# Reading a nanobody interface on a lipoprotein, mutation by mutation

The surface this nanobody covers on its target, a lipoprotein, is mostly helical, with a stretch of loop alongside. It mixes hydrophobic side chains with polar ones. Every structure and binding outcome here is a computed prediction, and nothing has been measured.

Target sequence: MSTSRRATGAAALLVMVTGVAGCGSSQLFHDSTTAASYQGGRVSVDQVDQAVQGIKTAFGANAATFDAKTAITYLLFADEFQRVAGENGGAVSAAQARGEFAQRKVSNPSTAAVTALRSNIALGNIGRNPQGVAEINKLLQQQSVQVNPRFGTWSKSNGVIATNEPWILSAKKS

Starting binder: QVQLVETGGGLVQPGGSLRLSCTASGFTKRTIFMTWYRQAPGKQRELVAVINVLNGNTNYTDSVRGRFTISRDNTKNMVYLQMNSLKPEDTAVYYCNVGDDDSWGQGTQVTVSS

The two are predicted to dock like this:
């Protein structure tokens, strides 16, 4: 069972889906359990939470900058990161990532945490190769991603970014 | 569009140091990789240093590893290249890039000469 009971909040469930077909630009986000989606995949809020928690538990201070926005990118594009890494110095297996968790005394990491770590290591392998670096940056620039507003918005140049509205102290929400 | 301005180049003697800066306007957020490239006369542009802005990991071409350090100020959208123990072979125009092959600044000249 990949989906657990949701508490509430799905007020505008289905009607607002038709804003921009096929583009993935700024549409109203009607599914509170989805963190982000695009034509190549989707990531749930639970997966994001599991990845952030698992990475921070295993890596502590070395994961201080690993937040939900980073996790969304690592999970959403995991397959593309492995493909580009395979072309440019080495894809990263689930067994390899589980080994890293085991070395830090985490014997049963979530699938989401394993996937996020695979993406992190794959990006390291890619980062040693100029062609791979260019390919990954271009990949992100070409995608239209729908992001749950609680996490931010998608920037074609910068991935998931915070909006001015999530800052309660700086925004006067009604 | 992103506009890139590189500064900090100059003429230095072998063994000297320089710190390059890149100011990017038109973007305020992160990409996965920010980079420095260099192009020596008659050569193709080559990757020098990479920083993953999501986790801070860095990579360097072998000829500069241990001598050059890439870093970023997340709050100012700036990327830096600290270059120590400079050699004549480091002479080049240095460019920063934020993952768009079409967006290049004019670069900054580094000349290492006795």
């Amino acid at each position: 069972m990949s989906t657990s009971r949701r508490a509430t909040g799905a007020a505008a469930l289905l009607v607002m889906v038709t804003g921009v077909a096929g583009c993935g630009s700024s549409q109203l986000f009607h599914d509170s359990t989805t963190a982000a989606s695009y034509q190549g995949g989707r990531v749930s809020v639970d997966q994001v939470d599991q990845a952030v928690q698992g990475i921070k538990t295993a890596f502590g201070a070395n994961a201080a900058t690993f937040d939900a926005k980073t996790a969304i990118t690592y999970l959403l594009f995991a397959d593309e990161f492995q493909r580009v890494a395979g072309e440019n110095g080495g894809a990263v297996s689930a067994a390899q990532a589980r080994g890293e968790f085991a070395q830090r005394k985490v014997s049963n990491p979530s699938t989401a945490a394993v996937t996020a770590l695979r993406s992190n290591i794959a990006l390291g392998n890619i980062g040693r190769n100029p062609q791979g670096v260019a390919e990954i940056n271009k990949l992100l620039q070409q995608q239209s991603v729908q992001v749950n507003p609680r996490f931010g918005t998608w920037s074609k140049s910068n991935g998931v970014i915070a909006t001015n509205e999530p800052w309660i102290l700086s925004a006067k929400k009604s | 569009q992103v506009q890139l301005v590189e500064t900090g180049g100059g003429l230095v003697q072998p063994g000297g140091s320089l710190r390059l800066s890149c100011t990017a306007s038109g973007f305020t957020k992160r990409t996965i990789f920010m980079t420095w490239y260099r192009q020596a006369p008659g050569k193709q542009r080559e990757l020098v240093a990479v920083i993953n802005v999501l986790n801070g990991n860095t990579n360097y071409t072998d000829s500069v590893r241990g001598r050059f350090t890439i870093s970023r100020d997340n709050t100012k959208n700036m990327v830096y290249l600290q270059m120590n123990s400079l050699k004549p072979e480091d002479t080049a125009v240095y460019y920063c890039n934020v993952g768009d092959d079409d967006s290049w600044g004019q670069g900054t000249q580094v000349t290492v000469s006795s």

Numbering runs sequentially along each chain, without an antibody scheme. At the start, binder I32 and F33 in CDR1 lie against a hydrophobic patch around target L123, while CDR2 reaches target Y74 and N120. Each variant is compared with the reference, the best design so far. Mutations are always in the binder.

## L to Y at position 54, D to P at position 101

Q: Is this variant a predicted gain, loss or neutral for binding?

A: A predicted loss. Binder L54 in CDR2 rests against target Y74, while D101 in CDR3 has no steady partner. The variant cannot be placed with confidence, so neither mutation can be singled out.

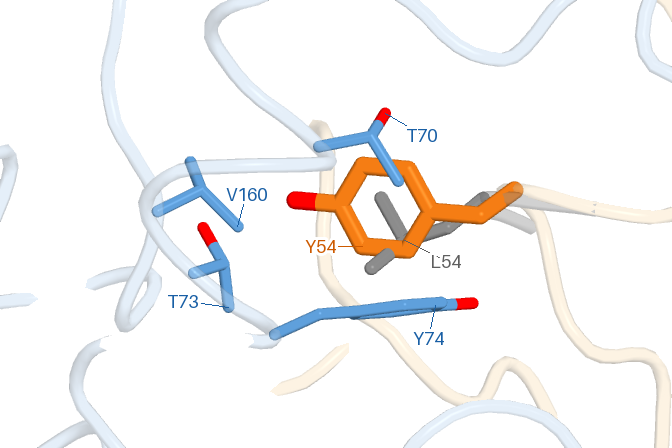
L to Y at position 54 near target T73 and Y74, with the old side chain gray, the new one orange and target residues blue. Only one of the repeated predictions is pictured each time, with dashes for its possible hydrogen bonds; the text goes by what most predictions agree on, which may be fewer bonds.

## G to P at position 99, D to F at position 101

Q: Assume both are introduced. Is binding predicted to drop?

A: Yes, sharply. Binder G99 in CDR3 grazes target N137 and Q141, and the variant has no reliable pose. Proline restricts the backbone and removes its NH, which may matter here, though the new phenylalanine could also be responsible.

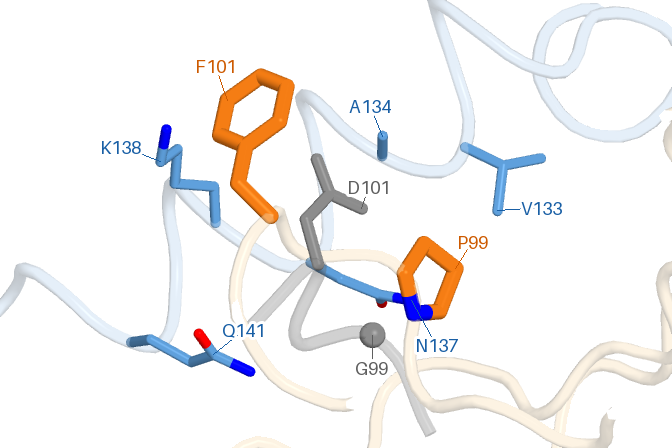
Proline 99 and phenylalanine 101, overlaid on the earlier pose near target N137, K138 and Q141.

## F to Y at position 27, D to F at position 101

Q: How would you characterise their impact on the bound state?

A: It is predicted to be greatly destabilised. Binder F27 in CDR1 lies against target N158; afterwards, the binder's placement is uncertain. Phenylalanine 101 recurs from the previous variant, making it a suspect, but it is not tested alone.

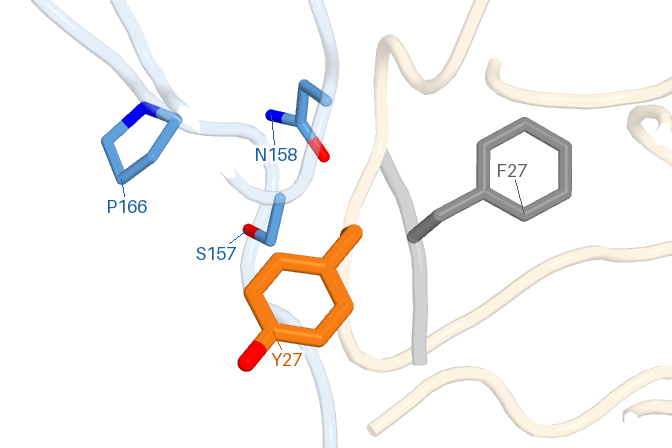
F to Y at position 27 near target S157 and N158.

## N to G at position 55

Q: Would you expect this to help the binder engage the target?

A: No, it should hinder engagement severely. Binder N55 in CDR2 hydrogen-bonds to target Y74 and N120. Glycine has no side chain to do that and may loosen the loop, which plausibly explains why no dependable pose emerges.

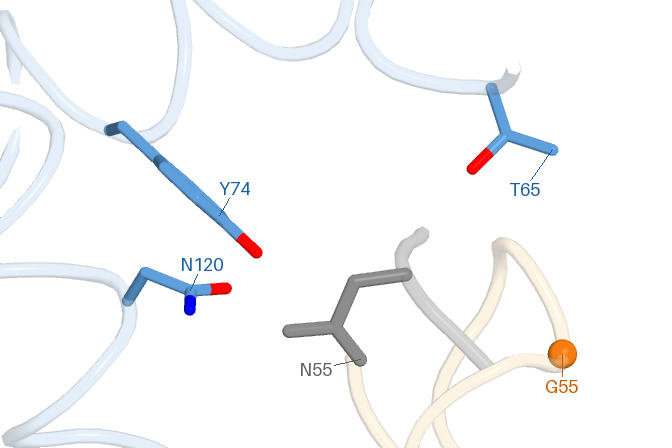
N to G at position 55, overlaid on the earlier pose near target Y74 and N120.

## D to I at position 100, D to N at position 101

Q: Gain, loss or neutral for predicted binding?

A: A large predicted loss, with no trustworthy pose. Binder D100 only brushes target Q141, and D101 has no stable contact. CDR3 gives up two negative charges, but such sparse contacts do not explain the result.

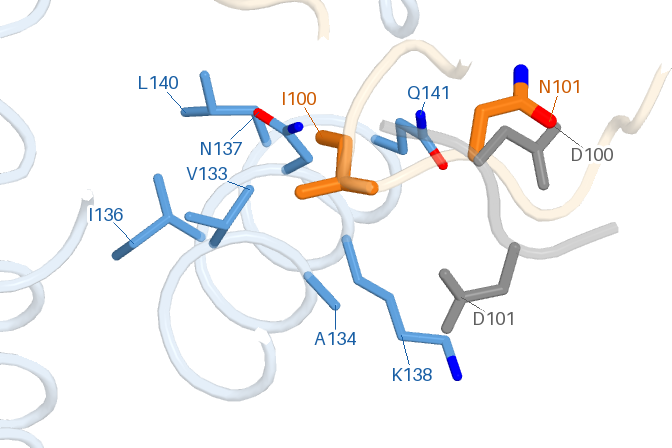
Isoleucine 100 and asparagine 101, overlaid on the earlier pose near target K138 and Q141.

## I to Y at position 32, F to W at position 33

Q: With both in place, is binding predicted to drop?

A: Yes, steeply. Binder I32 contacts target F81, L123 and L140. Binder F33 nestles among target L123, I126, G127, V133, I136 and N137, hydrogen-bonding to the last through its backbone. The variant has no convincing placement, perhaps because one or both larger side chains overfill this patch.

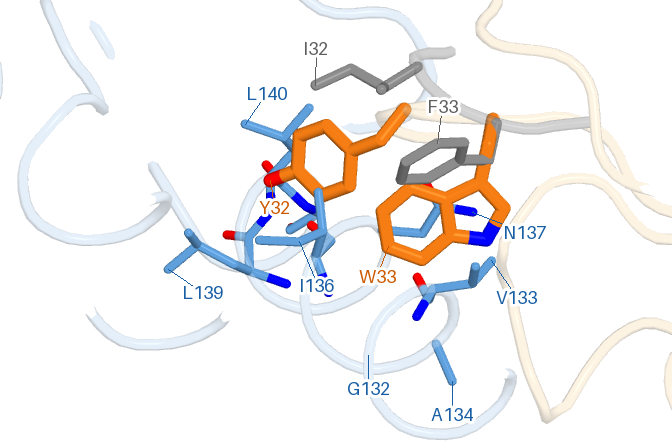
Tyrosine 32 and tryptophan 33, overlaid on the earlier pose near target V133, I136 and L140.

## G to V at position 99

Q: What does this do to the bound state?

A: It is predicted to be strongly destabilised, leaving the pose unresolved. This time the mutation stands alone. Glycine probably allows a close approach to target N137 and Q141, or a backbone shape, that branched valine cannot. That would also fit the earlier proline variant.

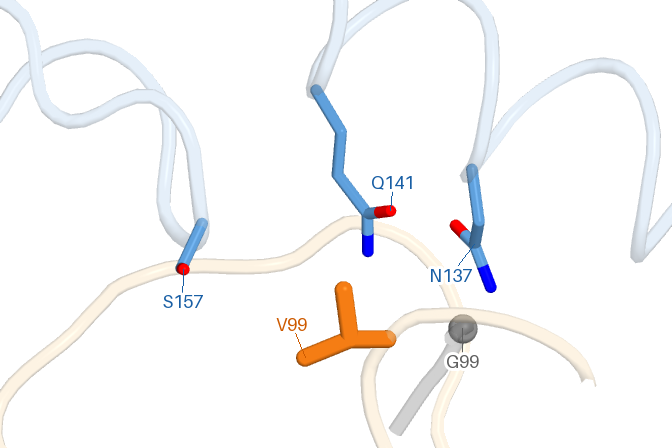
G to V at position 99, overlaid on the earlier pose near target N137 and Q141.

## T to Y at position 31, N to E at position 57

Q: Would you expect these to help engagement?

A: Yes, they should help. In CDR1, T31 contacts target N158, whereas the longer Y31 lies against target N137. In CDR2, position 57 goes from no steady contact to grazing target G124. The binder shifts, and the backbones of its I32 and V98 gain hydrogen bonds to target N137. The benefit may come from this reseating, and the credit belongs to the pair. This variant becomes the reference.

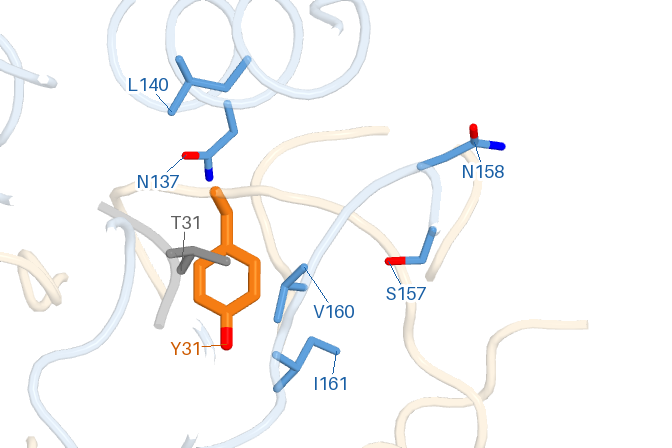
T to Y at position 31 near target N137, L140 and N158.

## N to F at position 52

Q: Would you label this a predicted gain, loss or neutral?

A: A heavy predicted loss. Binder N52 in CDR2 is in faint contact with target L123. Phenylalanine might seem a natural partner for leucine, yet no clear pose results. There may be too little room for a ring.

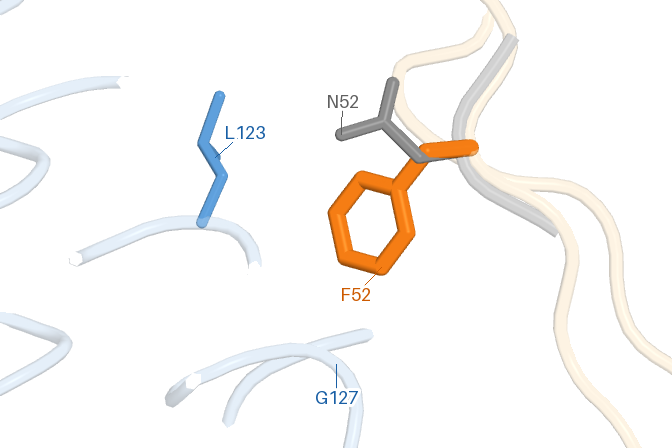
N to F at position 52, overlaid on the earlier pose near target L123 and G127.

## F to Y at position 27, D to Q at position 100

Q: Assume both are made. Is binding predicted to drop?

A: Yes, it is predicted to drop. Binder F27 now rests on target I161, a contact that Y27 does not keep. Q100 skims target Q141 just as D100 does. The lost packing may contribute, but the mutations are not separated.

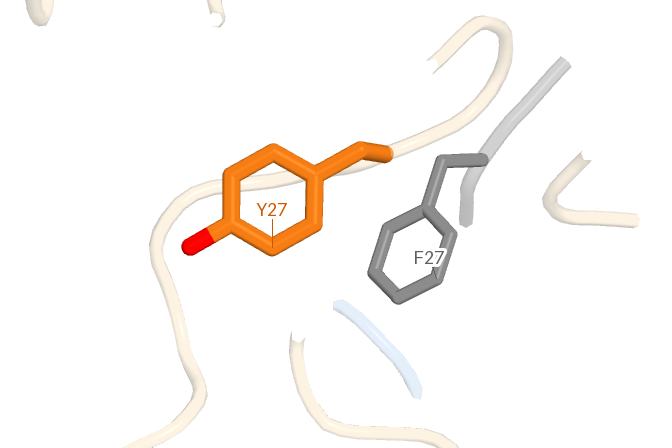
F to Y at position 27, with the old binder overlaid on the new pose and no target residue near enough to draw.

## R to P at position 30

Q: How would you describe the effect on the bound state?

A: It is predicted to be stabilised. Binder R30 in CDR1 lies against target L140, W154 and G159. P30 keeps L140 and W154 and trades G159 for Q141, to which its backbone also hydrogen-bonds. A compact, nonpolar ring likely suits leucine and tryptophan better than a flexible, charged chain, and it may steady the loop. This variant is the new reference.

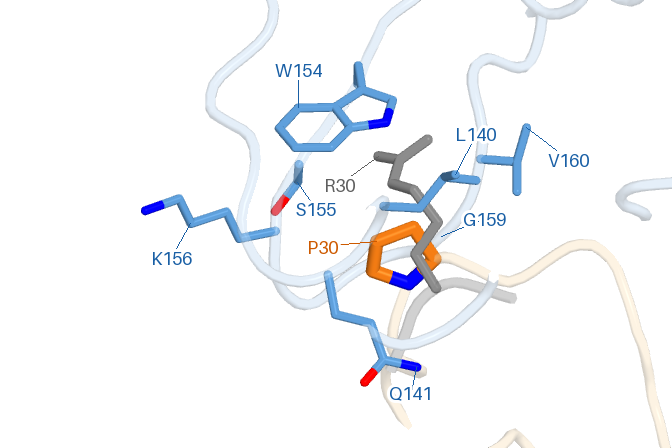
R to P at position 30 near target L140, Q141 and W154.

## Y to I at position 31, F to S at position 33

Q: Should these help the binder engage the target?

A: No, they should hinder it greatly, and no credible pose remains. Binder Y31 contacts target N137, and F33 fills the patch around target I126, V133 and I136. Small, polar serine would leave that patch uncovered, a likely cause, although isoleucine may share the blame.

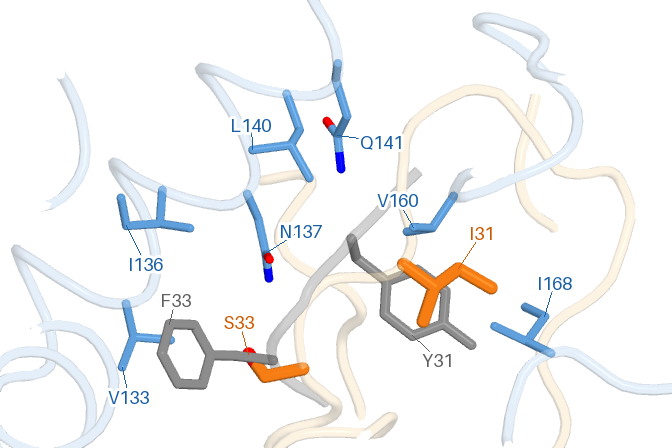
Isoleucine 31 and serine 33, overlaid on the earlier pose near target V133, I136 and N137.

## F to Q at position 27, D to P at position 101

Q: Is the prediction for binding a gain, a loss or neutral?

A: A predicted gain. Position 27 swaps a faint contact with target N158 for one with Q141. Where D101 has no steady partner, P101 settles against target A134 and K138. Binder D102 gains a salt bridge to target K138, and the G99 backbone hydrogen-bonds to target N137 and Q141, while the backbone bonds from binder P30 and V98 disappear.

Proline may help shape CDR3, but it is not isolated here, and it also appeared in a losing pair on the starting design. Both mutations carry forward into the reference.

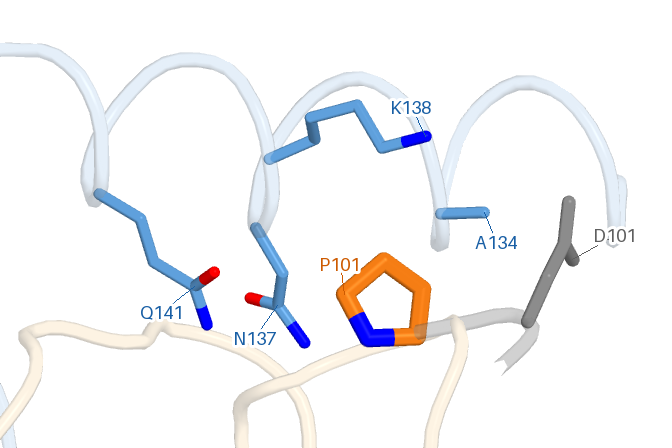
D to P at position 101 near target A134 and K138, with the old binder overlaid on the new pose.

## D to I at position 102

Q: Suppose this is introduced. Is binding predicted to drop?

A: Yes, by a wide margin. Isoleucine cannot replace the salt bridge to target K138 and finds no lasting contact. The binder shifts, losing the G99 hydrogen bonds and the packing of P101 on target A134. The charge pair appears to hold CDR3 in place.

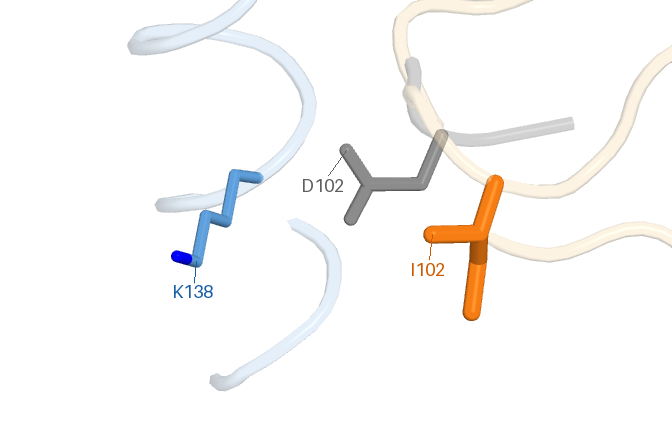
D to I at position 102 near target K138.

## F to L at position 33

Q: How does the bound state respond?

A: It is predicted to be badly destabilised, with no settled pose. Leucine is still hydrophobic, so the patch around target L123, I126, V133 and I136 seems to need phenylalanine's size and flat shape. The tryptophan and serine variants are consistent with that reading.

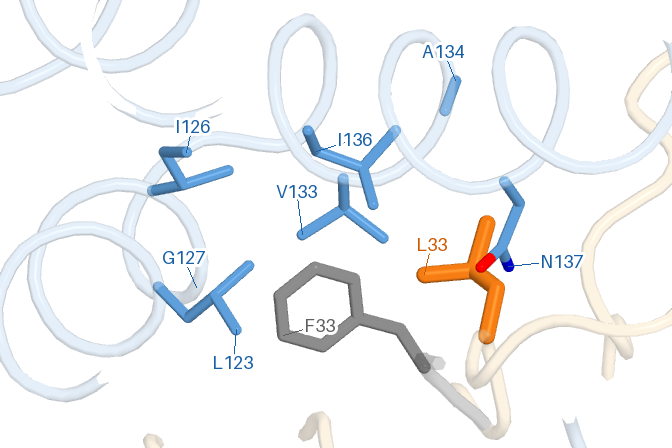
F to L at position 33, overlaid on the earlier pose near target L123, I126, V133 and I136.

## T to K at position 28

Q: Would you expect this to aid engagement?

A: No, predicted engagement seems about the same. Binder T28 in CDR1 brushes target S155 and K156, and K28 brushes K156 and S157. Such glancing contacts probably contribute little either way. The reference keeps threonine.

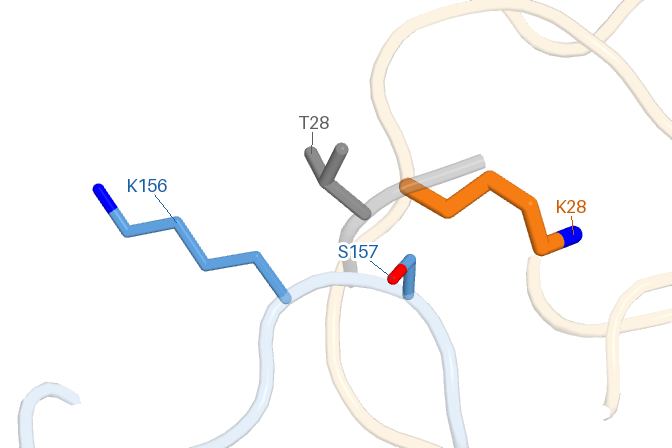
T to K at position 28 near target K156 and S157.

## T to N at position 35, V to I at position 50

Q: Predicted gain, loss or neutral?

A: A large predicted loss. In CDR1, N35 keeps threonine's light contact with target V133 and also grazes N137. In CDR2, I50 rests on target V133 as valine does. Elsewhere, binder G99 loses its hydrogen bonds and P30 leaves target V160, although the P30 and V98 backbone bonds return. Extra bulk near V133 may disturb the seating, but either mutation could be the cause.

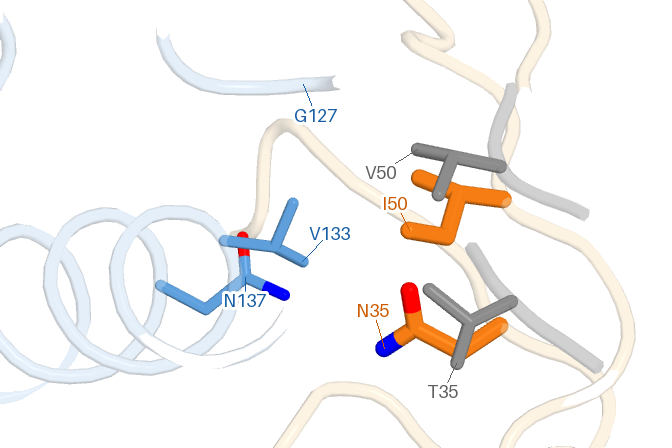
Asparagine 35 and isoleucine 50 near target G127, V133 and N137.

## P to N at position 30, Y to T at position 31

Q: Assume both are introduced. Is binding predicted to fall?

A: Yes, substantially. Binder P30 sits against target L140, W154, S155 and V160, while N30 instead meets target K69 and hydrogen-bonds to the I161 backbone. Y31 now contacts target G159, but T31 has no steady partner. The pose moves, P101 loses its packing and G99 its bond to target N137. Together, these CDR1 residues seem to position the wider interface.

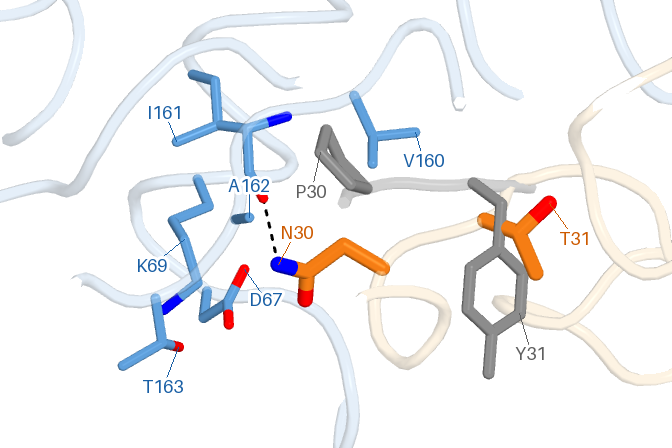
Asparagine 30 and threonine 31 near target K69, V160 and I161, with the old binder overlaid on the new pose.

## What this target wants from a binder

The best design carries F to Q at position 27, R to P at position 30, T to Y at position 31, N to E at position 57 and D to P at position 101. It is predicted to bind far better than the start, with a confidently modelled interface.

Final binder: QVQLVETGGGLVQPGGSLRLSCTASGQTKPYIFMTWYRQAPGKQRELVAVINVLNGETNYTDSVRGRFTISRDNTKNMVYLQMNSLKPEDTAVYYCNVGDPDSWGQGTQVTVSS

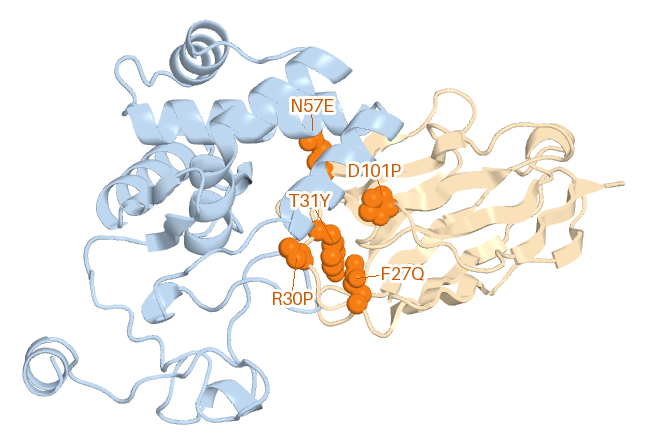
The final complex, with the target pale blue, the binder pale orange and side chains that differ from the start as orange spheres.

The predictions favor a closely fitted hydrophobic core in CDR1: phenylalanine at 33 against target L123, I126, V133 and I136, isoleucine at 32 against target F81 and L140, and proline at 30 against target W154. Around it, they favor asparagine at 55 for hydrogen bonds to target Y74 and N120, glycine at 99 with its backbone bonded to target N137 and Q141, and an acidic residue at 102 opposite target K138. Tyrosine at 31 and proline at 101 add packing, though each is supported only as part of a pair.

The predictions argue against resizing position 33, adding bulk at 52 or 99, stripping the side chain from 55 and removing the charge at 102.